The target is a VOC family protein from Actinomycetes.

Target sequence: MSGRGLLGWPTWVGVVVEDLGSQRRFWGQLLGEPDSDAGPDYVQFDMGDGRRFELIERSKEPEYDRVRFQVGFEVDDIHKVRDELIKRGVEPITEIVADANTPWAYFRDPEGNVFEIKQRTSSTAS

Starting nanobody, numbered sequentially along the chain: QVQLQESGGGLVQPGGSLRLSCAASGSARRINFAGWYRQAPGKQRELVAAINHYGDTYYADSVKGRFTISRDNAKNTVYLQMNSLKPEDTAVYYCTALLLFSINDYWGQGTQVTVSS

Computed backbone of the complex, before any changes:
């Protein structure tokens, strides 16, 4: 991890799609069966090692007009990363919600895009 | 227009129970994460419980073992079951949520919980 920035490789990436049914079939053939927790507009693929690839059907609501994707980044020390992000002027949406498994927090980038930081404390728990 | 509607607050005797609900309306999107904060007069607002769409939960030490957060995706609603209530749990309880792929966090108006003899 030496020489890398504050954020690790994404623990999940979610992509907005126009037609969830066809996209679920396309990605399902490449990634395997998605998780059974999918709602009518949302699909998750387990990529192993606690990582996920996600699809969400595009919403017509104005709030979502510019949303194309979201990411959750893995971090080594969520308290240090949150403090540094705030110091650099990155807008926090949530406080750190710590638990035994997966502390997390959400932030907004300078253009208003939402991203998550997530500290993994267990590599295989699910 | 997304709105969070809290309900279930009220007056209860010490040792009693209440169940708070927080329903998201105005969007078809599921709740990604939700939390309950509380604020007593003269105190800072504190996070009491939180849940994400994976089902991971958080509880403040002062409520562990007494409060349970849960969600019903079909109703787009988050619940806080509060058992063994104490006078120090008296506060206004606020629901907050971020919907899936939303760029806005939302807050409810608050519901009063009063624990008194």
């Amino acid at each position: 991890m030496s020489g890398r920035g504050l954020l690790g490789w994404p623990t999940w990436v979610g992509v907005v799609v126009e037609d969830l049914g066809s996209q679920r079939r396309f990605w399902g053939q490449l990634l395997g069966e998605p998780d059974s927790d999918a709602g009518p507009d949302y699909v998750q693929f387990d990529m192993g090692d606690g990582r996920r690839f996600e699809l969400i059907e595009r919403s017509k609501e104005p709030e979502y007009d510019r949303v194309r994707f979201q990411v959750g980044f893995e971090v080594d020390d969520i308290h240090k990363v949150r403090d540094e992000l705030i110091k650099r002027g990155v807008e926090p949406i949530t406080e750190i919600v710590a638990d035994a498994n997966t502390p997390w927090a959400y932030f907004r980038d300078p253009e208003g895009n939402v991203f998550e930081i997530k500290q993994r404390t267990s590599s295989t728990a699910s | 227009q997304v709105q969070l509607q809290e309900s279930g607050g009220g007056l209860v005797q010490p040792g009693g129970s209440l169940r708070l609900s927080c329903a998201a309306s105005g969007s078809a999107r599921r709740i990604n994460f939700a939390g309950w904060y509380r604020q007593a007069p003269g105190k800072q607002r504190e996070l009491v419980a939180a849940i994400n769409h994976y089902g991971d939960t958080y509880y403040a030490d002062s409520v562990k073992g007494r409060f349970t957060i849960s969600r019903d995706n079909a109703k787009n609603t988050v619940y806080l079951q509060m058992n063994s209530l104490k006078p120090e749990d008296t506060a206004v309880y606020y629901c907050t949520a971020l919907l899936l792929f939303s760029i806005n966090d939302y807050w409810g108006q608050g519901t009063q919980v009063t624990v008194s003899s």

Every structure and binding outcome here is a computed prediction, and nothing has been measured.

The first candidate is N32S/N52L. In the starting nanobody, N32 in CDR1 hydrogen-bonds to target Y106, and N52 in CDR2 rests against target W104. Predicted binding is greatly reduced, so the starting sequence remains the working design. The model cannot place this variant reliably, which leaves no new contacts to inspect. Serine may be too short to reach Y106, or leucine may fit poorly beside W104, but the two effects cannot be separated.

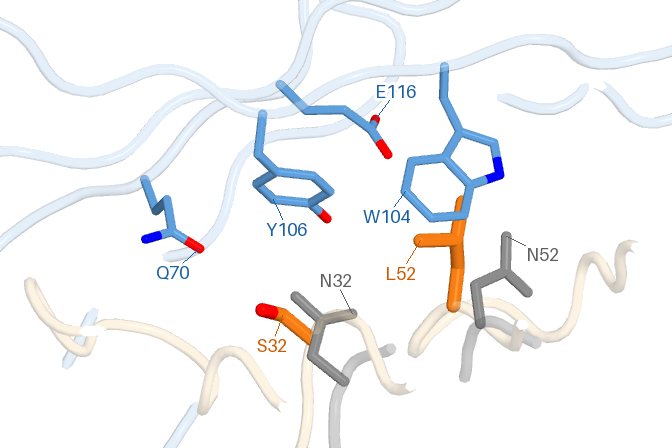
N32S/N52L near target Q70, W104, Y106 and E116, with old side chains in gray, new ones in orange and target residues in blue. Each close-up shows one of several predicted models, with close polar atoms joined by dashes; a bond that most other predictions lack is treated as absent in the text.

F101L/S102N changes two neighbors in CDR3. Binder F101 sits among target G14, V16, I56, V67 and Q70, while S102 touches target Y64 and hydrogen-bonds to E63 and, through its backbone, Q70. Predicted binding is about unchanged, and the pair is not kept. The leucine still reaches V16, I56 and V67, and the asparagine hydrogen-bonds to Y64. CDR1 also loses its bonds to target E61 as binder R30 gains a salt bridge to target E54, so gains and losses may roughly cancel.

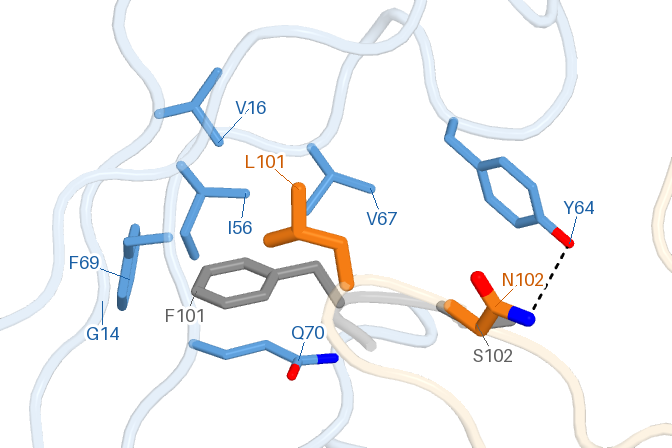
F101L/S102N with target G14, V16, I56, Y64, V67 and Q70.

G26S/D56N alters two residues at the edge of the interface: G26 in CDR1 grazes target E61, and D56 in CDR2 grazes target T102 and W104. By the model, this candidate is less likely to bind, and it is dropped. No dependable bound arrangement emerges, and such faint original contacts do not explain the loss. Glycine's backbone freedom or aspartate's charge could matter.

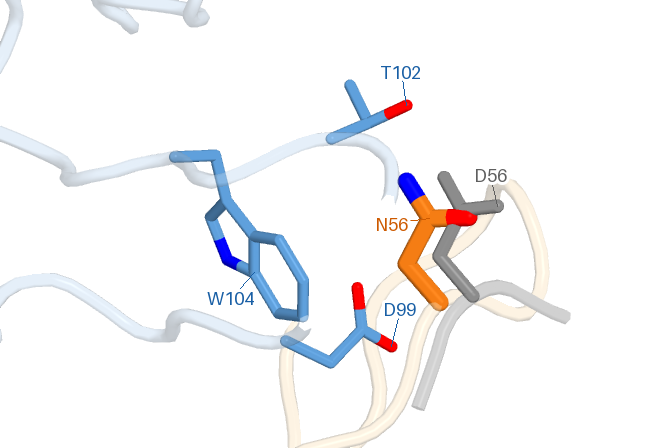
D56N beside target D99, T102 and W104.

Y54F/D105Q removes a hydroxyl from CDR2 and a charge from CDR3. Binder Y54 hydrogen-bonds to target E54, and binder D105 lies against target I93 while forming a salt bridge with R108. The result is an equally good predicted binder, more or less, and the working design stays as it is. The phenylalanine contacts target W12 and R52, and the glutamine keeps I93 without the salt bridge. New contacts elsewhere, including a salt bridge from binder D56 to target K118, may make up for the lost polar interactions.

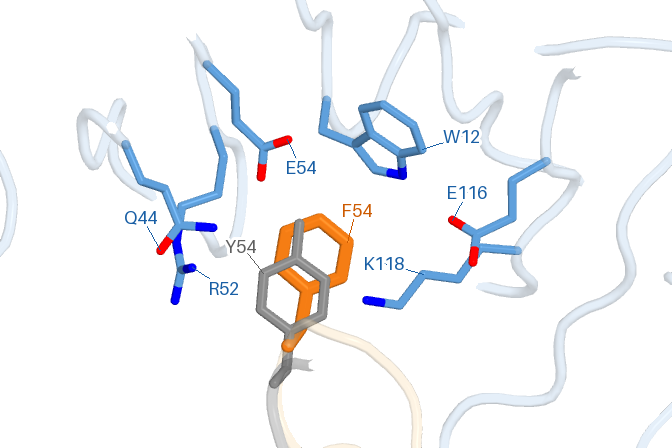
Y54F with target W12, R52, E54, E116 and K118.

F101Y adds a hydroxyl to the CDR3 ring that lies among target G14, V16, I56, V67 and Q70. Predicted binding is improved, and this becomes the working design. The tyrosine retains most of that packing and adds a hydrogen bond to target E54. The likely reason for the gain is that this largely nonpolar pocket has a carboxylate within reach, and tyrosine can serve both parts with one side chain.

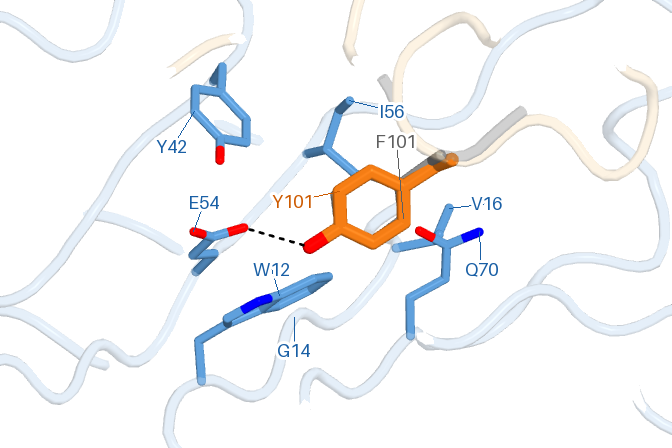
F101Y among target G14, V16, E54, I56 and Q70.

S27A takes away the CDR1 hydroxyl that hydrogen-bonds to target E61. It makes little difference to predicted binding and is not carried forward. The alanine only brushes target Y64, while contacts appear elsewhere, such as binder F33 with target V97 and binder H53 with target Y42. The bond to E61 seems dispensable, as is common for hydrogen bonds that water can replace.

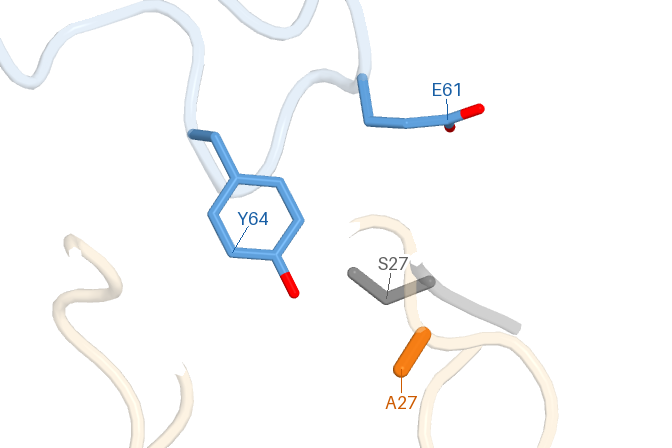
S27A near target E61 and Y64.

Next comes L100F, at a CDR3 position where leucine leans on target Y42. The candidate is a better predicted binder, so F100 joins Y101 in the working design. The new ring lies against target W12 instead, and the broad face of that tryptophan plausibly suits an aromatic partner. Binder S27 also trades its hydrogen bond to target E61 for bonds to E63 and Y64, so the benefit may not be entirely local.

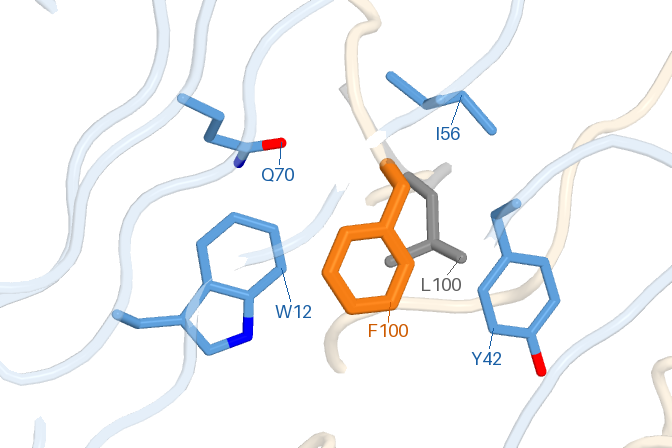
L100F with target W12, Y42, I56 and Q70.

A50L enlarges a CDR2 residue that only just reaches target W104. The substitution is expected to hurt badly, and alanine stays. Despite its size, the leucine makes no consistent contact with the target, and binder S27 reverts from target E63 and Y64 to its bond with E61. The contacts give no clear cause, though the extra bulk might disturb neighboring binder side chains and change how the loops sit.

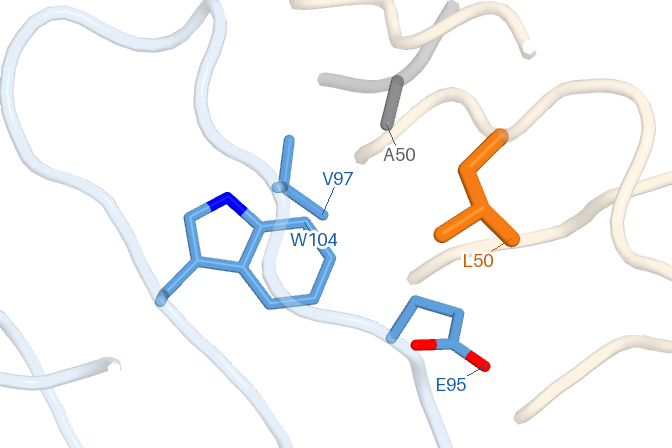
A50L near target E95, V97 and W104.

R29I/N104H spans CDR1 and CDR3. Binder R29 lies along target I56 and Y64, hydrogen-bonds to the backbone of E57, and uses its own backbone to bond to Y64. Binder N104 has only marginal contact with target E63 and R108. The model finds this variant much less likely to bind, and it is discarded. It yields no trustworthy pose. Losing arginine is the more obvious suspect, since isoleucine has neither its reach nor its polar tip, but N104H is not tested separately.

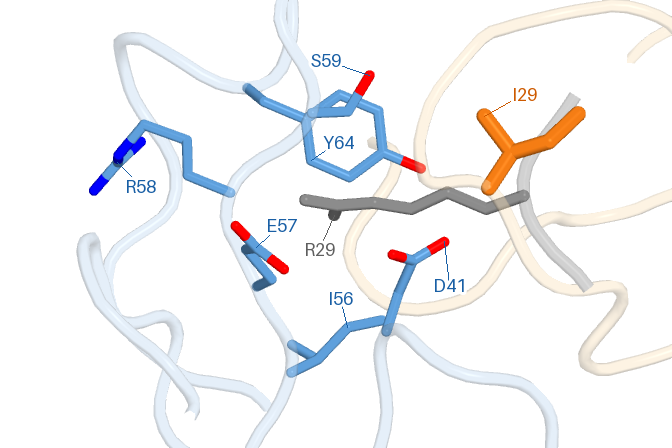
R29I with target I56, E57, R58 and Y64.

I103T/D105Q changes two CDR3 residues facing target R108. Binder I103 bonds to that arginine through its backbone and touches target G112, and binder D105 forms a salt bridge with it. Together the substitutions improve predicted binding, and both enter the working design. Threonine preserves the backbone bond and the G112 contact, while glutamine gives up the salt bridge and settles against target I93. The salt bridge is evidently not essential, but these contacts do not clearly explain the gain, and neither substitution can claim it alone.

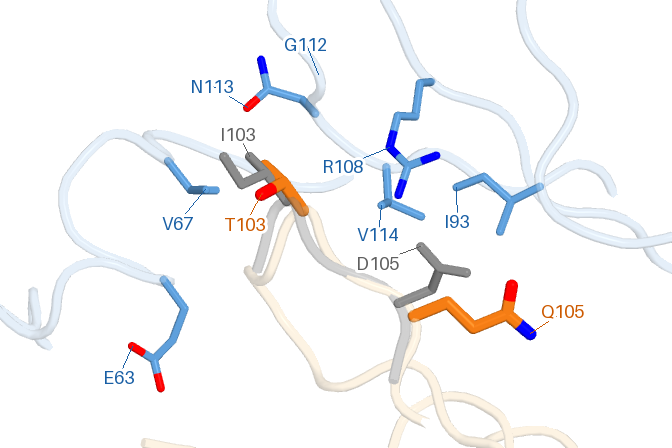
I103T/D105Q with target I93, R108, G112 and V114.

H53L/Y54F makes two adjacent CDR2 residues less polar. In the working design, H53 contacts target W12 and hydrogen-bonds to R52 and E116, while binder Y54 now hydrogen-bonds to target T11 and W12 and touches K118. Predicted binding falls sharply, and the pair is rejected. The leucine merely skims target Y42 and Y106, and the phenylalanine keeps only W12. Because Y54F is tolerated in its earlier pairing, the loss of histidine's polar contacts is the likelier cause.

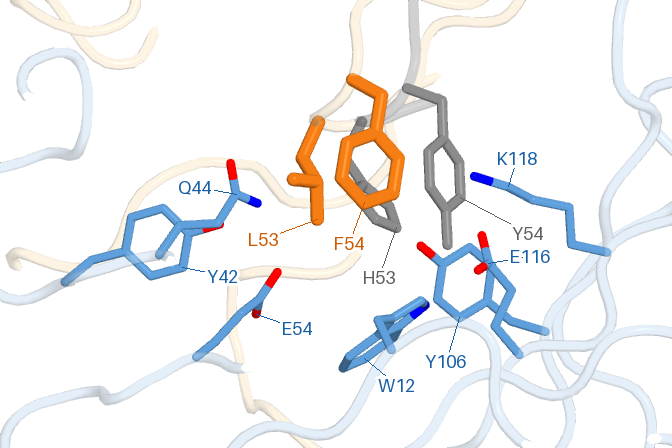
H53L/Y54F with target W12, Y42, Y106, E116 and K118.

R30G/F100Y removes a CDR1 side chain that touches target Y42 and forms a salt bridge with E54, and adds a hydroxyl to the CDR3 ring resting on target W12. This is a far poorer predicted binder, so the working design stands. Glycine has no lasting target contact, and the tyrosine moves from W12 to Y42. Losing the charge pair, loosening the loop and leaving W12 could each contribute.

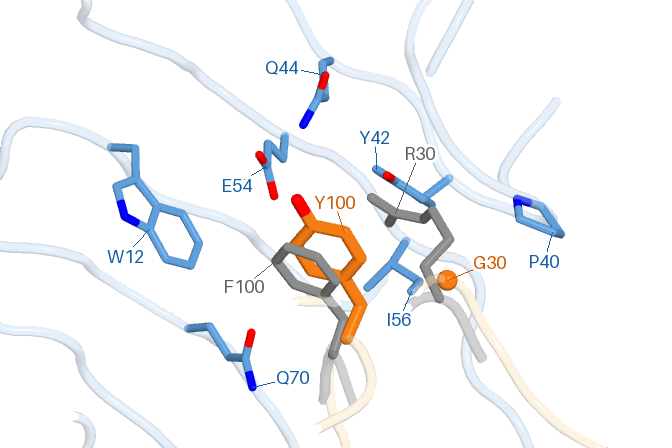
R30G/F100Y with target W12, Y42, E54 and I56.

Y54W/T57Y puts larger aromatics into CDR2. Binder Y54 bonds to target T11 and W12 and touches K118, whereas binder T57 hardly meets target W104. Predicted binding stays about level, and neither substitution is adopted. The tryptophan spreads over target T11, W12, R52 and K118 and hydrogen-bonds to E116, but the new tyrosine remains peripheral. Binder V2 and S27 lose contacts with target E63, which may offset what the larger ring adds.

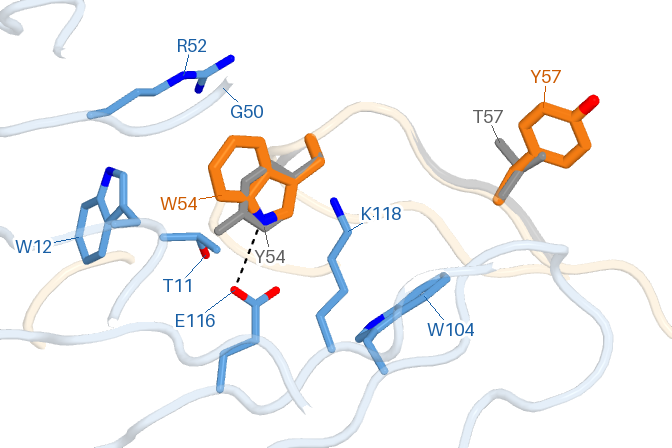
Y54W/T57Y with target T11, W12, R52, W104, E116 and K118.

H53V changes only the CDR2 histidine that lies against target W12 and hydrogen-bonds to R52 and E116. By the model, binding becomes much less likely, and histidine is retained. The valine variant has no convincing placement on the target. As a single substitution, it shows that position 53 itself matters. Taken with H53L/Y54F, it suggests that an aliphatic side chain cannot replace a hydrogen-bonding ring beside these charged residues.

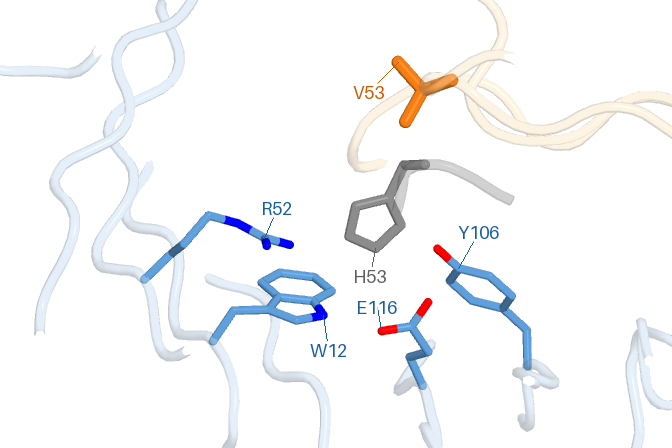
H53V near target W12, R52, Y106 and E116.

T103M lengthens the CDR3 residue that touches target G112 and bonds through its backbone to R108. It is expected neither to help nor to hurt appreciably, so threonine stays. Methionine keeps both interactions and also reaches target R66, V67 and N113, but CDR1 loses contacts with target I56, E63 and Y64. Isoleucine, threonine and methionine all support the backbone bond, which may matter more here than extra side-chain surface.

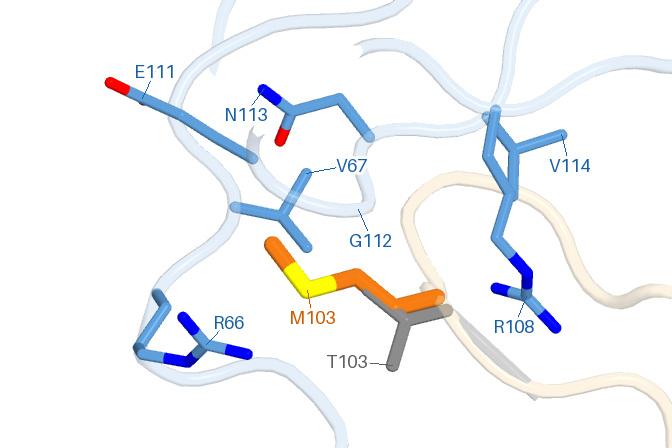
T103M with target R66, V67, R108, G112 and N113.

R30N/F100Q puts neutral amides in place of the CDR1 arginine that engages target Y42 and E54 and the CDR3 phenylalanine on target W12. Predicted binding is strongly reduced, and the candidate is set aside. The asparagine makes only glancing contact with target D41 and Y42, and the glutamine lies against Y42 and I56. As with R30G/F100Y, the salt bridge and the W12 contact disappear together, so their shares of the loss remain unknown.

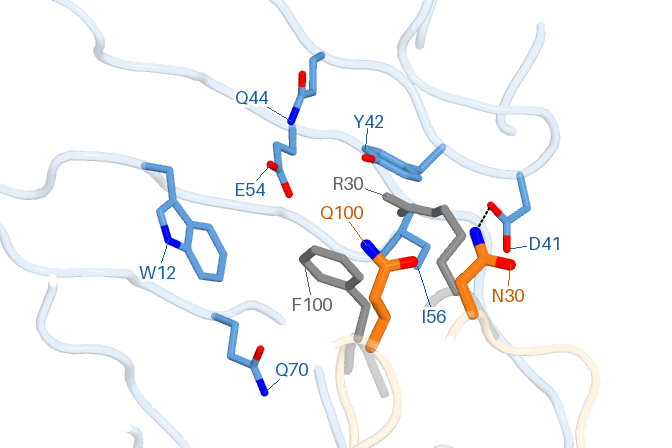
R30N/F100Q with target W12, D41, Y42, E54 and I56.

Y101M swaps the CDR3 pocket ring for a flexible chain. The tyrosine contacts target G14, V16, I56, V67 and F69, with a hydrogen bond to E54 and a backbone bond to Q70. The outcome is a much poorer predicted binder, and tyrosine is kept. Methionine occupies much the same pocket, adds target V15 and preserves the Q70 bond, but it no longer engages E54. Together with F101Y, this suggests that a hydroxyl held by a rigid ring supplies something that nonpolar packing alone does not.

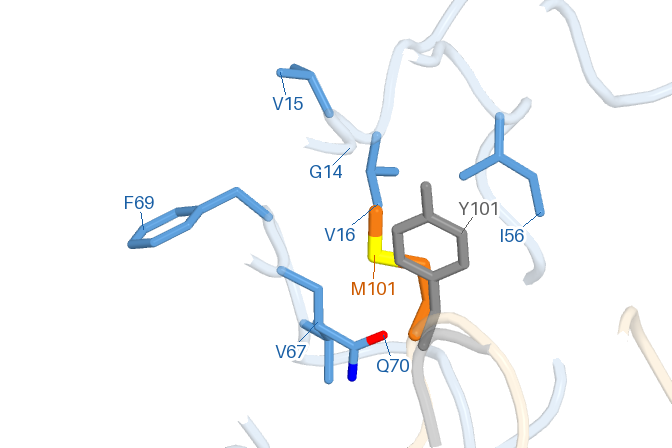
Y101M among target G14, V15, V16, I56, V67, F69 and Q70.

N32L/Y54F removes polar groups from CDR1 and CDR2. Binder N32 touches and hydrogen-bonds to target Y106, and binder Y54 bonds to target T11 and W12 while contacting K118. Predicted binding is improved, and the pair is taken into the working design. The leucine contacts both W12 and Y106, with its backbone providing a hydrogen bond to Y106, and the phenylalanine rests against T11, W12 and K118. Better nonpolar coverage around W12 is a reasonable explanation, although neither substitution is tested alone.

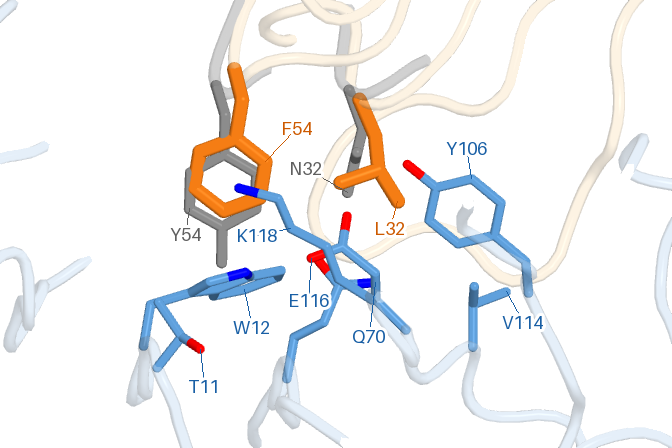
N32L/Y54F with target T11, W12, Y106 and K118.

That working design is the best overall. It carries N32L/Y54F/L100F/F101Y/I103T/D105Q, is a far better predicted binder than the starting nanobody, and has a confidently modelled interface.

Final sequence: QVQLQESGGGLVQPGGSLRLSCAASGSARRILFAGWYRQAPGKQRELVAAINHFGDTYYADSVKGRFTISRDNAKNTVYLQMNSLKPEDTAVYYCTALLFYSTNQYWGQGTQVTVSS

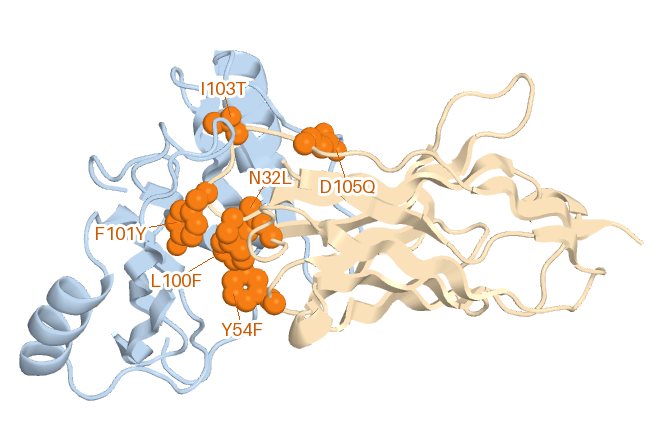
The whole final complex, with the target in pale blue, the binder in pale orange and side chains that differ from the start as orange spheres.

For this target, the predictions favor a binder that combines aromatic packing with a few well-placed polar groups. The clearest preferences, each supported by a single substitution, are tyrosine at binder position 101 to fill the pocket around target I56 and V67 while bonding to E54, phenylalanine at binder position 100 against target W12, and histidine at binder position 53 beside target W12 and E116. Binder L32 and F54, favored as a pair, extend the nonpolar contact around that same tryptophan.

The binder's arginines also look worth keeping, R29 along target I56, E57 and Y64 and R30 against target E54, though that evidence comes only from paired substitutions. Binder position 103 accepts several side chains while its backbone bonds to target R108, and position 105 need not be acidic. The predictions argue against leucine at binder position 50, aliphatic replacements for H53, methionine in place of Y101, and changing R30 and F100 together. They also give little reason to add bulk just to touch more of the target, since the candidates with larger residues at binder positions 54, 57 and 103 leave predicted binding about where it is.